The target is a HesB/IscA family protein from the Rhizobium/Agrobacterium group.

Target sequence: MTSILNITAAAAERIRELAVANDGKPLRLSVVKSGCSGNKYDMKFVDQADPADEKVSDNGTDILVDPHSLLMVFGMTIDWKEDRFGRQFTFDNPLEAGRCGCGESFHV

Starting nanobody, numbered sequentially rather than by an antibody scheme: QVQLQESGGGLVQAGGSLRLSCAASGGTLSKYLMAWFRQAPGKAREFAAGISRSGSRTDYEDSVKGRFTISRDNAKNTMYLQMNSLKPEDTAVYYCAADRSILDVIPDSEGDIDYWGKGTQVTVSS

Modelled complex:
Amino acid sequence: MTSILNITAAAAERIRELAVANDGKPLRLSVVKSGCSGNKYDMKFVDQADPADEKVSDNGTDILVDPHSLLMVFGMTIDWKEDRFGRQFTFDNPLEAGRCGCGESFHV
Amino acid sequence: QVQLQESGGGLVQAGGSLRLSCAASGGTLSKYLMAWFRQAPGKAREFAAGISRSGSRTDYEDSVKGRFTISRDNAKNTMYLQMNSLKPEDTAVYYCAADRSILDVIPDSEGDIDYWGKGTQVTVSS
Repeated sequence: MTSILNITAAAAERIRELAVANDGKPLRLSVVKSGCSGNKYDMKFVDQADPADEKVSDNGTDILVDPHSLLMVFGMTIDWKEDRFGRQFTFDNPLEAGRCGCGESFHV
Repeated sequence: QVQLQESGGGLVQAGGSLRLSCAASGGTLSKYLMAWFRQAPGKAREFAAGISRSGSRTDYEDSVKGRFTISRDNAKNTMYLQMNSLKPEDTAVYYCAADRSILDVIPDSEGDIDYWGKGTQVTVSS
């Protein structure tokens, strides 16, 4: 079975914590256009799953993926990192060619 | 579920100033990344300004940089757009927008937005 993307144990644990705070709603990942002439990741809890969304399961958690974004995120790893500037999700995407100067958007 | 109401629009001469407000009810603005979008007649709705949950980070569309200032007062559950040095091309309906993304990325696309206000008209005469 081919995995669309990977979710580390740290990220999965953080997603489960946030799901409790968000009434158990499903978390949805998409890639949207950015004002930096590129793409950016978006993750938000949605009121209910869209039947067209792809479900990804890893490390005991599920997320939904926008089908229009699938080719842009295939093989990506979602991680949760803590550094001197805070705690944040990170996206290790082998398809990325670069990011804008602000670091918030990417192109392939 | 949050509801957004804009105010402060109107008619102003070129070079003038307006301050738009966006009040929230039914929810707490501090949970959301916020933005102002605008739609000129016959055009798509486009990003004008955005602000992080805490207010510490802002971003602006190039044509409004230096003239518009977005801010928020989470204690008053309100967001603002100060618009100075207004030009006729700033004429548009201005929309308050909220993004519930768990990522701390300023919402500069319509696809990011979960909740929209009803809009307020700003008309800049020459």

All structures and outcomes here come from computational predictions assessed at the binding interface, not from measurements.

## Round 1: positions 102 and 104

The starting nanobody, the first parent, receives glycine in place of Ile102 and glutamate in place of Asp104, a probable large impairment. The parent's Ile102, in the CDR3 loop, nestles against target Leu27, Met43, Phe45 and Phe89, while its Asp104 only grazes target Glu104. The variant has no reliable docked structure, but losing that hydrophobic side chain is the likelier cause.

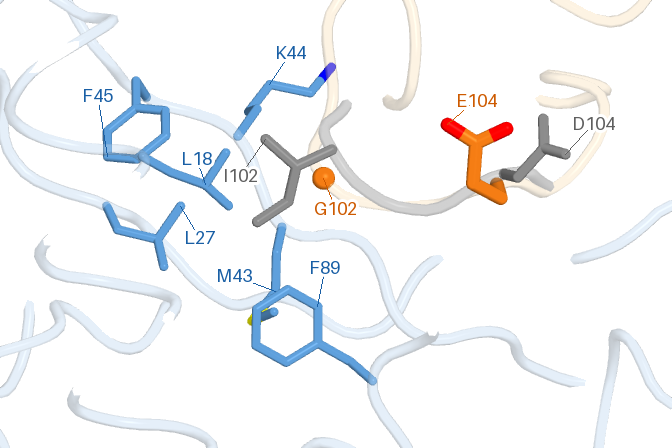
Gly102 and Glu104 of the binder overlaid on the parent's pose near target Leu27, Met43, Phe45 and Phe89, with old side chains gray, new ones orange and target residues blue. These views use one predicted model apiece and draw its polar contacts as dashes; the discussion ignores those that don't recur across predictions.

## Round 2: positions 99 and 108

With tyrosine in place of both Asp99 and Asp108, predicted binding is far worse than the parent's. These CDR3 aspartates form salt bridges with target Lys44 and Lys40, respectively, and Asp108 also hydrogen-bonds to the target's Gly35 backbone. Neutral, bulky rings cannot reproduce the charge pairs, which may be why no dependable complex emerges.

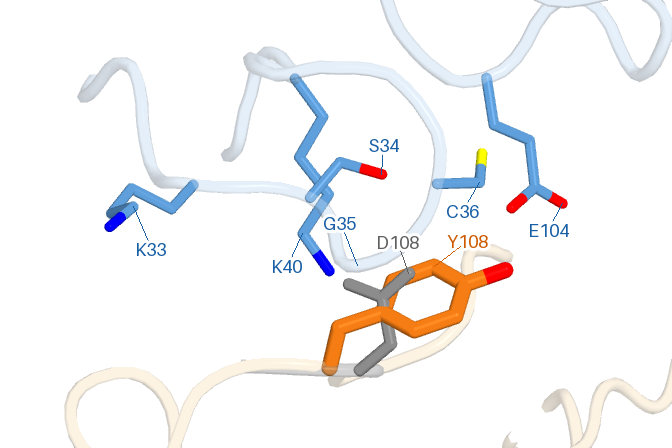
Tyrosine in place of Asp108, near target Gly35 and Lys40.

## Round 3: positions 108 and 114

Modelled binding strength with asparagine in place of both Asp108 and Asp114 seems lower than the parent's. The parent's Asp114 pairs with target Lys44, as its Asp108 does with target Lys40. The variant's placement is uncertain, but since asparagine keeps the size and drops the charge, charge probably matters at one or both positions.

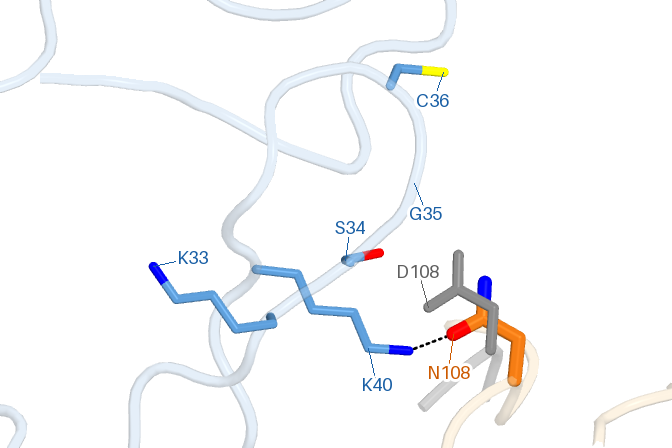
Asparagine in place of Asp108, near target Gly35 and Lys40.

## Round 4: positions 101 and 108

Arginine in place of Ser101 and serine in place of Asp108 amount to a probable major setback. The parent's small Ser101 hydrogen-bonds to target Asp42 and the Met43 backbone while touching Lys44. Arginine may crowd this spot, and serine forfeits the salt bridge to target Lys40. The model cannot place the variant with confidence.

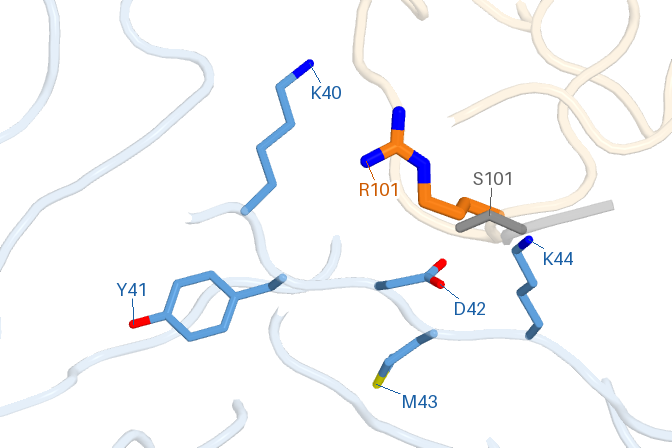
Arginine in place of Ser101, near target Asp42, Met43 and Lys44.

## Round 5: positions 57 and 106

After lysine in place of Arg57 and asparagine in place of Ile106, computed binding is worse than the parent's. The parent's Arg57, in CDR2, pairs with target Glu104, and the backbone of its Ile106 hydrogen-bonds to target Lys40. Either contact could in principle survive, so with no trustworthy structure the loss remains unexplained.

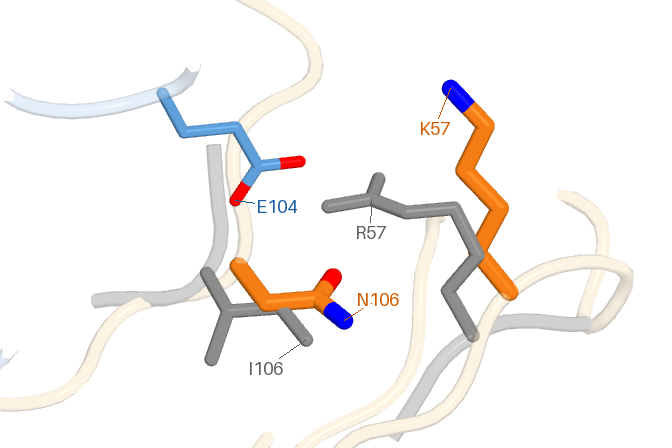
Lysine in place of Arg57 and asparagine in place of Ile106, with target Glu104.

## Round 6: positions 53 and 112

Predicted binding strength with lysine in place of Arg53 and glutamate in place of Asp112 is far higher than the parent's. Binder position 53 makes no lasting contact either way. Glu112 retains the aspartate's salt bridge and backbone hydrogen bond, to target Lys40 and Lys44 respectively, but no longer lies close to target Asp42. The longer side chain plausibly eases repulsion, although neither substitution is tested alone. This variant becomes the parent.

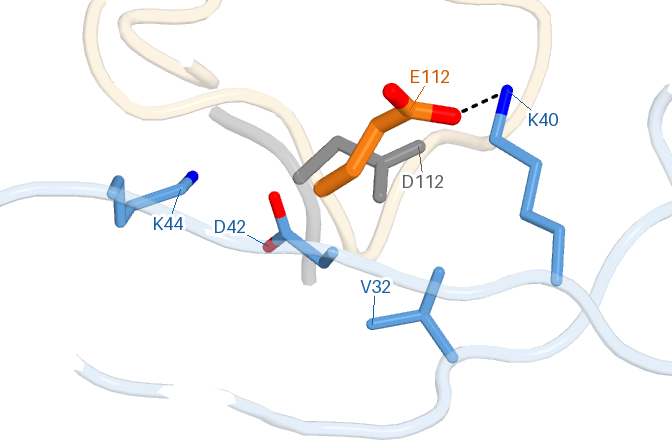
Glutamate in place of Asp112, near target Lys40, Asp42 and Lys44.

## Round 7: positions 101 and 108

On the new parent, arginine in place of Ser101 and serine in place of Asp108 are a probable severe impairment. As in round 4, no credible complex results. The parent's hydrogen bond to the target Met43 backbone and its bridge to target Lys40 are both at stake, and Glu112 evidently does not compensate.

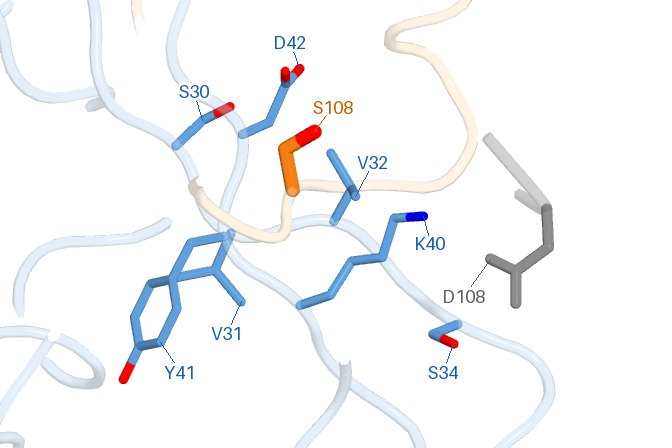
Serine in place of Asp108, overlaid on the parent's pose near target Ser34 and Lys40.

## Round 8: positions 57 and 108

With serine in place of Arg57 and tryptophan in place of Asp108, expected binding falls far below the parent's. The original residues pair with target Glu104 and Lys40, respectively. Neither replacement can form a salt bridge, a plausible reason the variant finds no well-defined position.

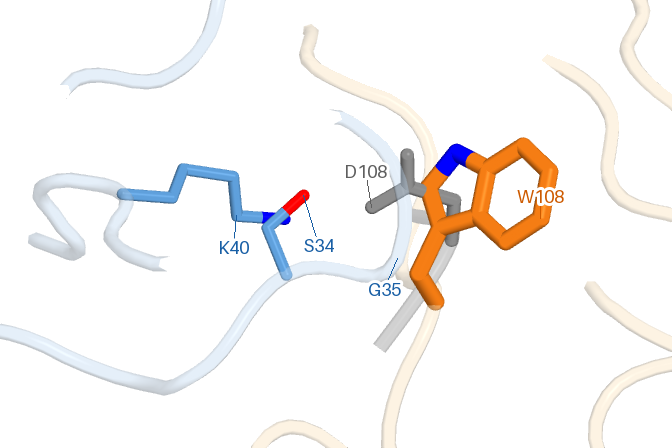
Tryptophan in place of Asp108, near target Ser34, Gly35 and Lys40.

## Round 9: positions 104 and 112

Computed binding strength with asparagine in place of Asp104 and aspartate in place of Glu112 seems much lower than the parent's. The binder's Asp104 has no stable contact, and asparagine merely brushes target Gln88. Asp112 keeps the links to target Lys40 and Lys44. The result fits a preference for glutamate at 112, but the contacts do not explain it.

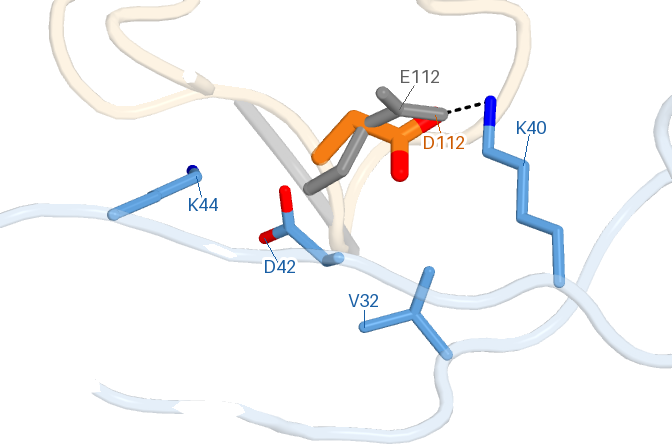
Aspartate in place of Glu112, near target Lys40, Asp42 and Lys44.

## Round 10: positions 100 and 103

Isoleucine in place of Arg100 and histidine in place of Leu103 bring a probable steep decline. The parent's Arg100 rests on target Lys44 and hydrogen-bonds to the Phe45 backbone, while its Leu103 lies against target Tyr41, Met43, Phe89 and Phe91. Isoleucine's side chain cannot hydrogen-bond, and polar histidine likely suits that oily patch poorly. The variant's geometry remains unresolved.

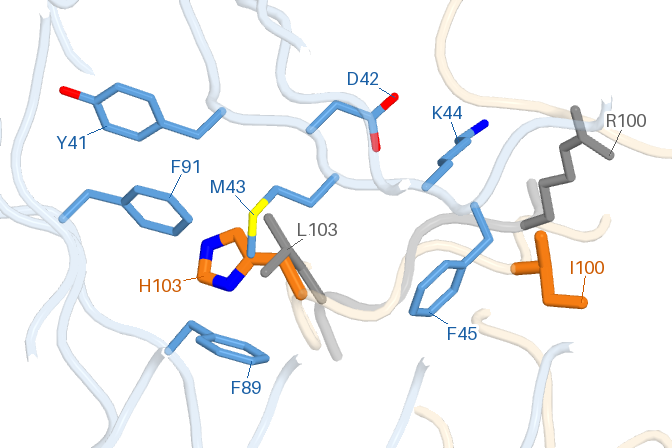
Isoleucine in place of Arg100 and histidine in place of Leu103, near target Tyr41, Met43, Phe45, Phe89 and Phe91.

## Round 11: positions 109 and 114

After tyrosine in place of Ser109 and valine in place of Asp114, modelled binding is much worse than the parent's. Tyrosine trades a hydrogen bond to the target Lys33 backbone for packing against target Val32 and Lys33. Valine loses the salt bridge to target Lys44, and the binder's Arg100 stops leaning on that lysine. Binder Asp108 gains hydrogen bonds to target Ser34 and Gly35, apparently too little to offset the losses.

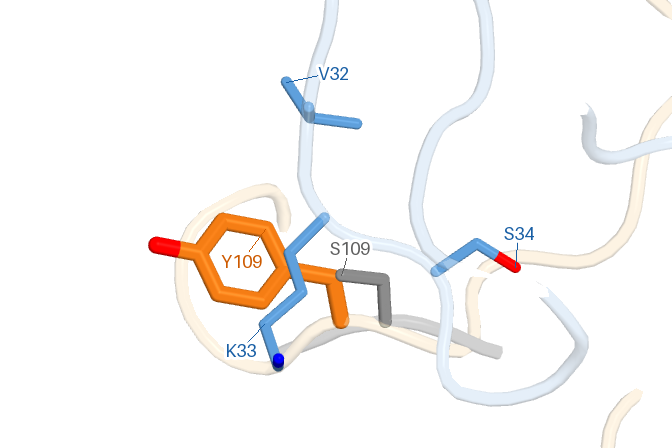
Tyrosine in place of Ser109, near target Val32, Lys33 and Ser34.

## Round 12: positions 102 and 107

Predicted binding strength with valine in place of Ile102 and aspartate in place of Pro107 is far below the parent's, and the docking is unreliable. Valine, one carbon shorter, may underfill the target's hydrophobic patch around Leu27 and Phe45. The binder's Pro107 scarcely meets target Lys40, but its ring may hold CDR3 in shape. Either change could be responsible.

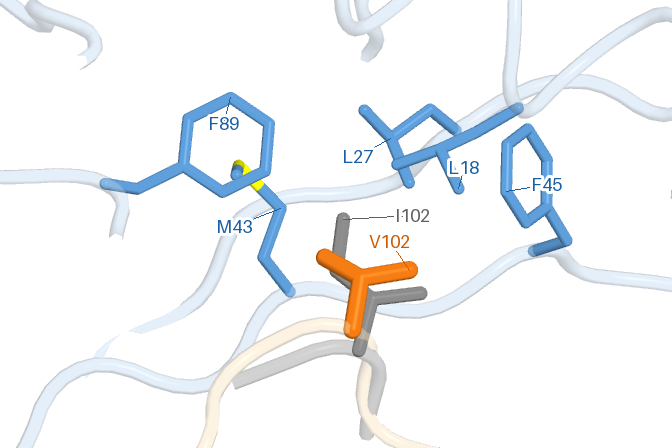
Valine in place of Ile102, near target Leu27, Met43, Phe45 and Phe89.

## Round 13: positions 99 and 105

Serine in place of Asp99 and glycine in place of Val105 are a probable improvement. Serine gives up a salt bridge to target Lys44 but removes a negative charge beside target Asp42. Glycine loses most of valine's contact with target Glu104. Reduced repulsion or a freer backbone could outweigh the lost contacts. Both substitutions enter the parent.

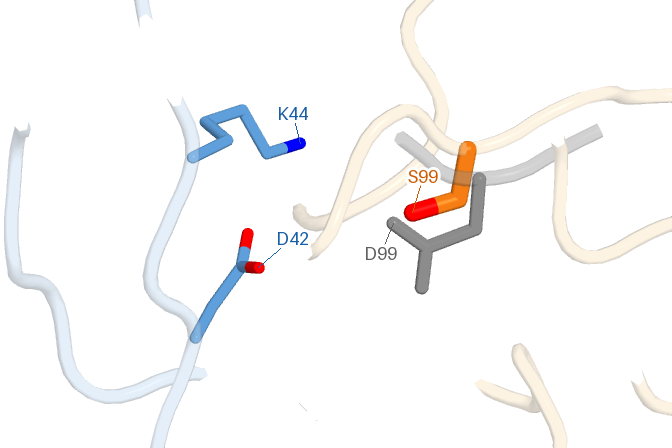
Serine in place of Asp99, near target Asp42 and Lys44.

## Round 14: positions 99 and 108

With aspartate in place of Ser99 and asparagine in place of Asp108, expected binding is worse than the parent's. Asp99 restores both the bridge to target Lys44 and the unfavorable approach to target Asp42. Asn108 loses the hydrogen bond to target Ser34 and the bridge to target Lys40, keeping only glancing contacts. Both changes may contribute.

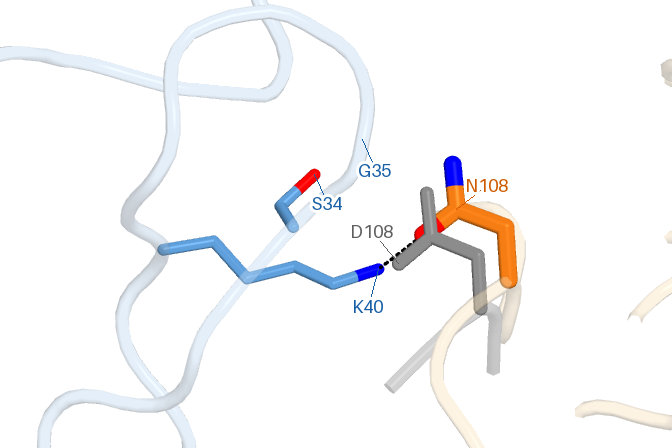
Asparagine in place of Asp108, near target Ser34, Gly35 and Lys40.

## Round 15: positions 105 and 109

Modelled binding strength with proline in place of Gly105 and threonine in place of Ser109 seems far lower than the parent's. Proline makes no persistent contact, and threonine loses serine's hydrogen bond to the target Lys33 backbone. Binder Arg57, Ser101 and Ile106 also lose polar contacts. The binder's Asp104 gains a bridge to target Lys40, but its Asp108 nears the like charge of target Glu104. Such scattered changes suggest a distorted loop.

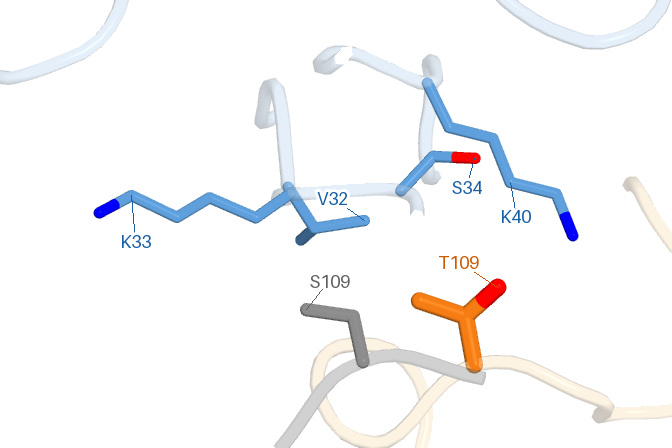
Threonine in place of Ser109, near target Lys33, Ser34 and Lys40.

## Round 16: positions 103 and 108

Phenylalanine in place of Leu103 and lysine in place of Asp108 are a probable large impairment. Phenylalanine keeps most of leucine's packing but loses target Tyr41. Lys108 abandons target Ser34 and Lys40, presumably repelled by the latter. Hydrogen bonds from binder Ser101 and Ile106 also disappear, suggesting that the loop seats less well.

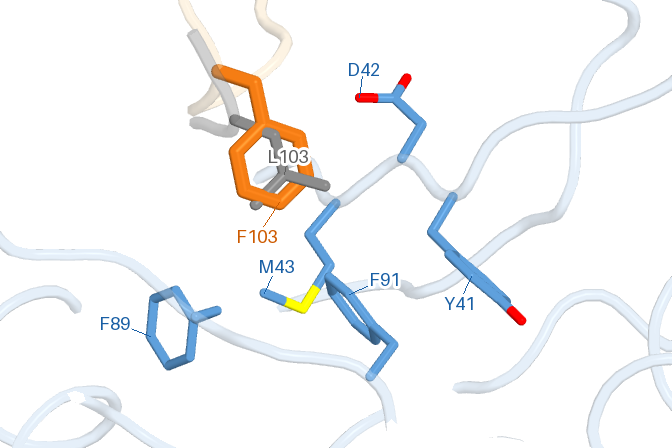
Phenylalanine in place of Leu103, near target Tyr41, Met43, Phe89 and Phe91.

## Round 17: positions 105 and 112

After valine in place of Gly105 and aspartate in place of Glu112, computed binding is far worse than the parent's. Valine adds packing against target Lys40 and Glu104. Asp112 keeps its links to target Lys40 and Lys44, but loses glutamate's contact with target Val32 and again approaches target Asp42. With rounds 6 and 9, this points toward glutamate at 112 without isolating its effect.

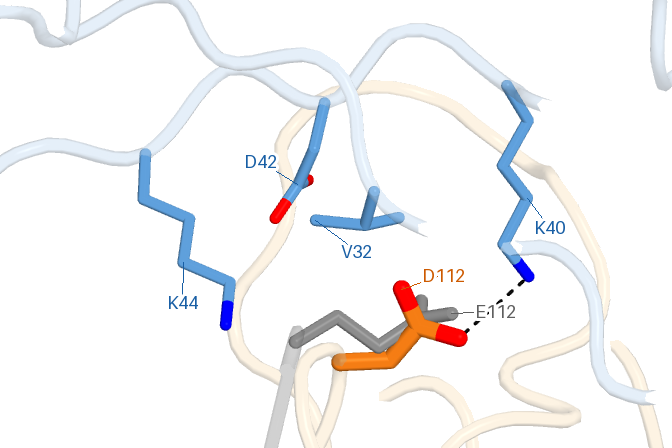
Aspartate in place of Glu112, near target Val32, Lys40 and Asp42.

## Round 18: positions 52 and 111

Predicted binding strength with asparagine in place of Ser52 and glutamate in place of Gly111 is higher than the parent's. Binder position 52, in CDR2, has no sustained contact before or after. Where glycine only skims target Val32, glutamate packs against it and hydrogen-bonds to the target Lys33 backbone, making it the likelier contributor. Both substitutions are kept.

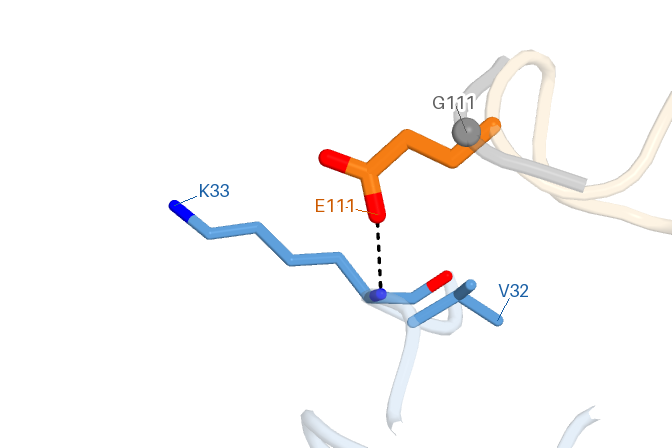
Glutamate in place of Gly111, near target Val32 and Lys33.

## What the predictions favor

The best design carries Asn52, Lys53, Ser99, Gly105, Glu111 and Glu112. Its interface is confidently modelled, and it is predicted to bind far better than the starting nanobody.

Final sequence: QVQLQESGGGLVQAGGSLRLSCAASGGTLSKYLMAWFRQAPGKAREFAAGINKSGSRTDYEDSVKGRFTISRDNAKNTMYLQMNSLKPEDTAVYYCAASRSILDGIPDSEEEIDYWGKGTQVTVSS

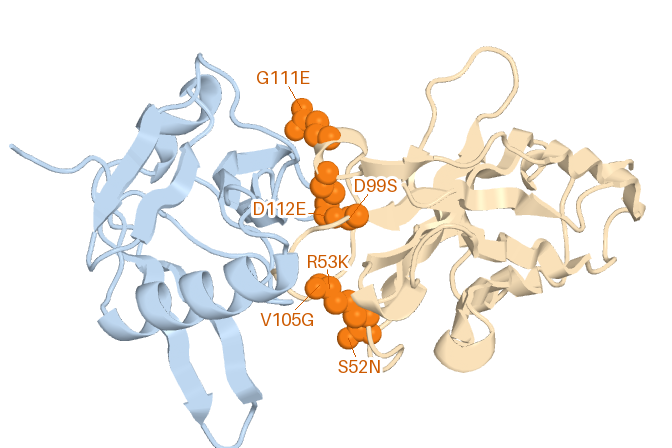
The final complex, with the target pale blue, the binder pale orange and side chains that differ from the start as orange spheres.

Because substitutions come in pairs, individual preferences are inferences. The predictions favor a CDR3 with aliphatic Ile102 and Leu103 against the target's hydrophobic patch around Met43 and Phe89. Small binder serines at 101 and 109 hydrogen-bond to the target's backbone, as do Arg100 and Glu111. The target's charges favor complementary partners: binder Asp108 and the longer Glu112 for Lys40, Asp114 for Lys44, Arg100 for Asp47, and CDR2's Arg57 for Glu104.

The predictions disfavor shrinking binder Ile102, replacing Leu103 with a ring, enlarging either serine, putting proline at 105, or removing the negative charge at 108 or 114. They also suggest keeping acidic side chains clear of target Asp42, even at the cost of a salt bridge, as with serine at binder position 99.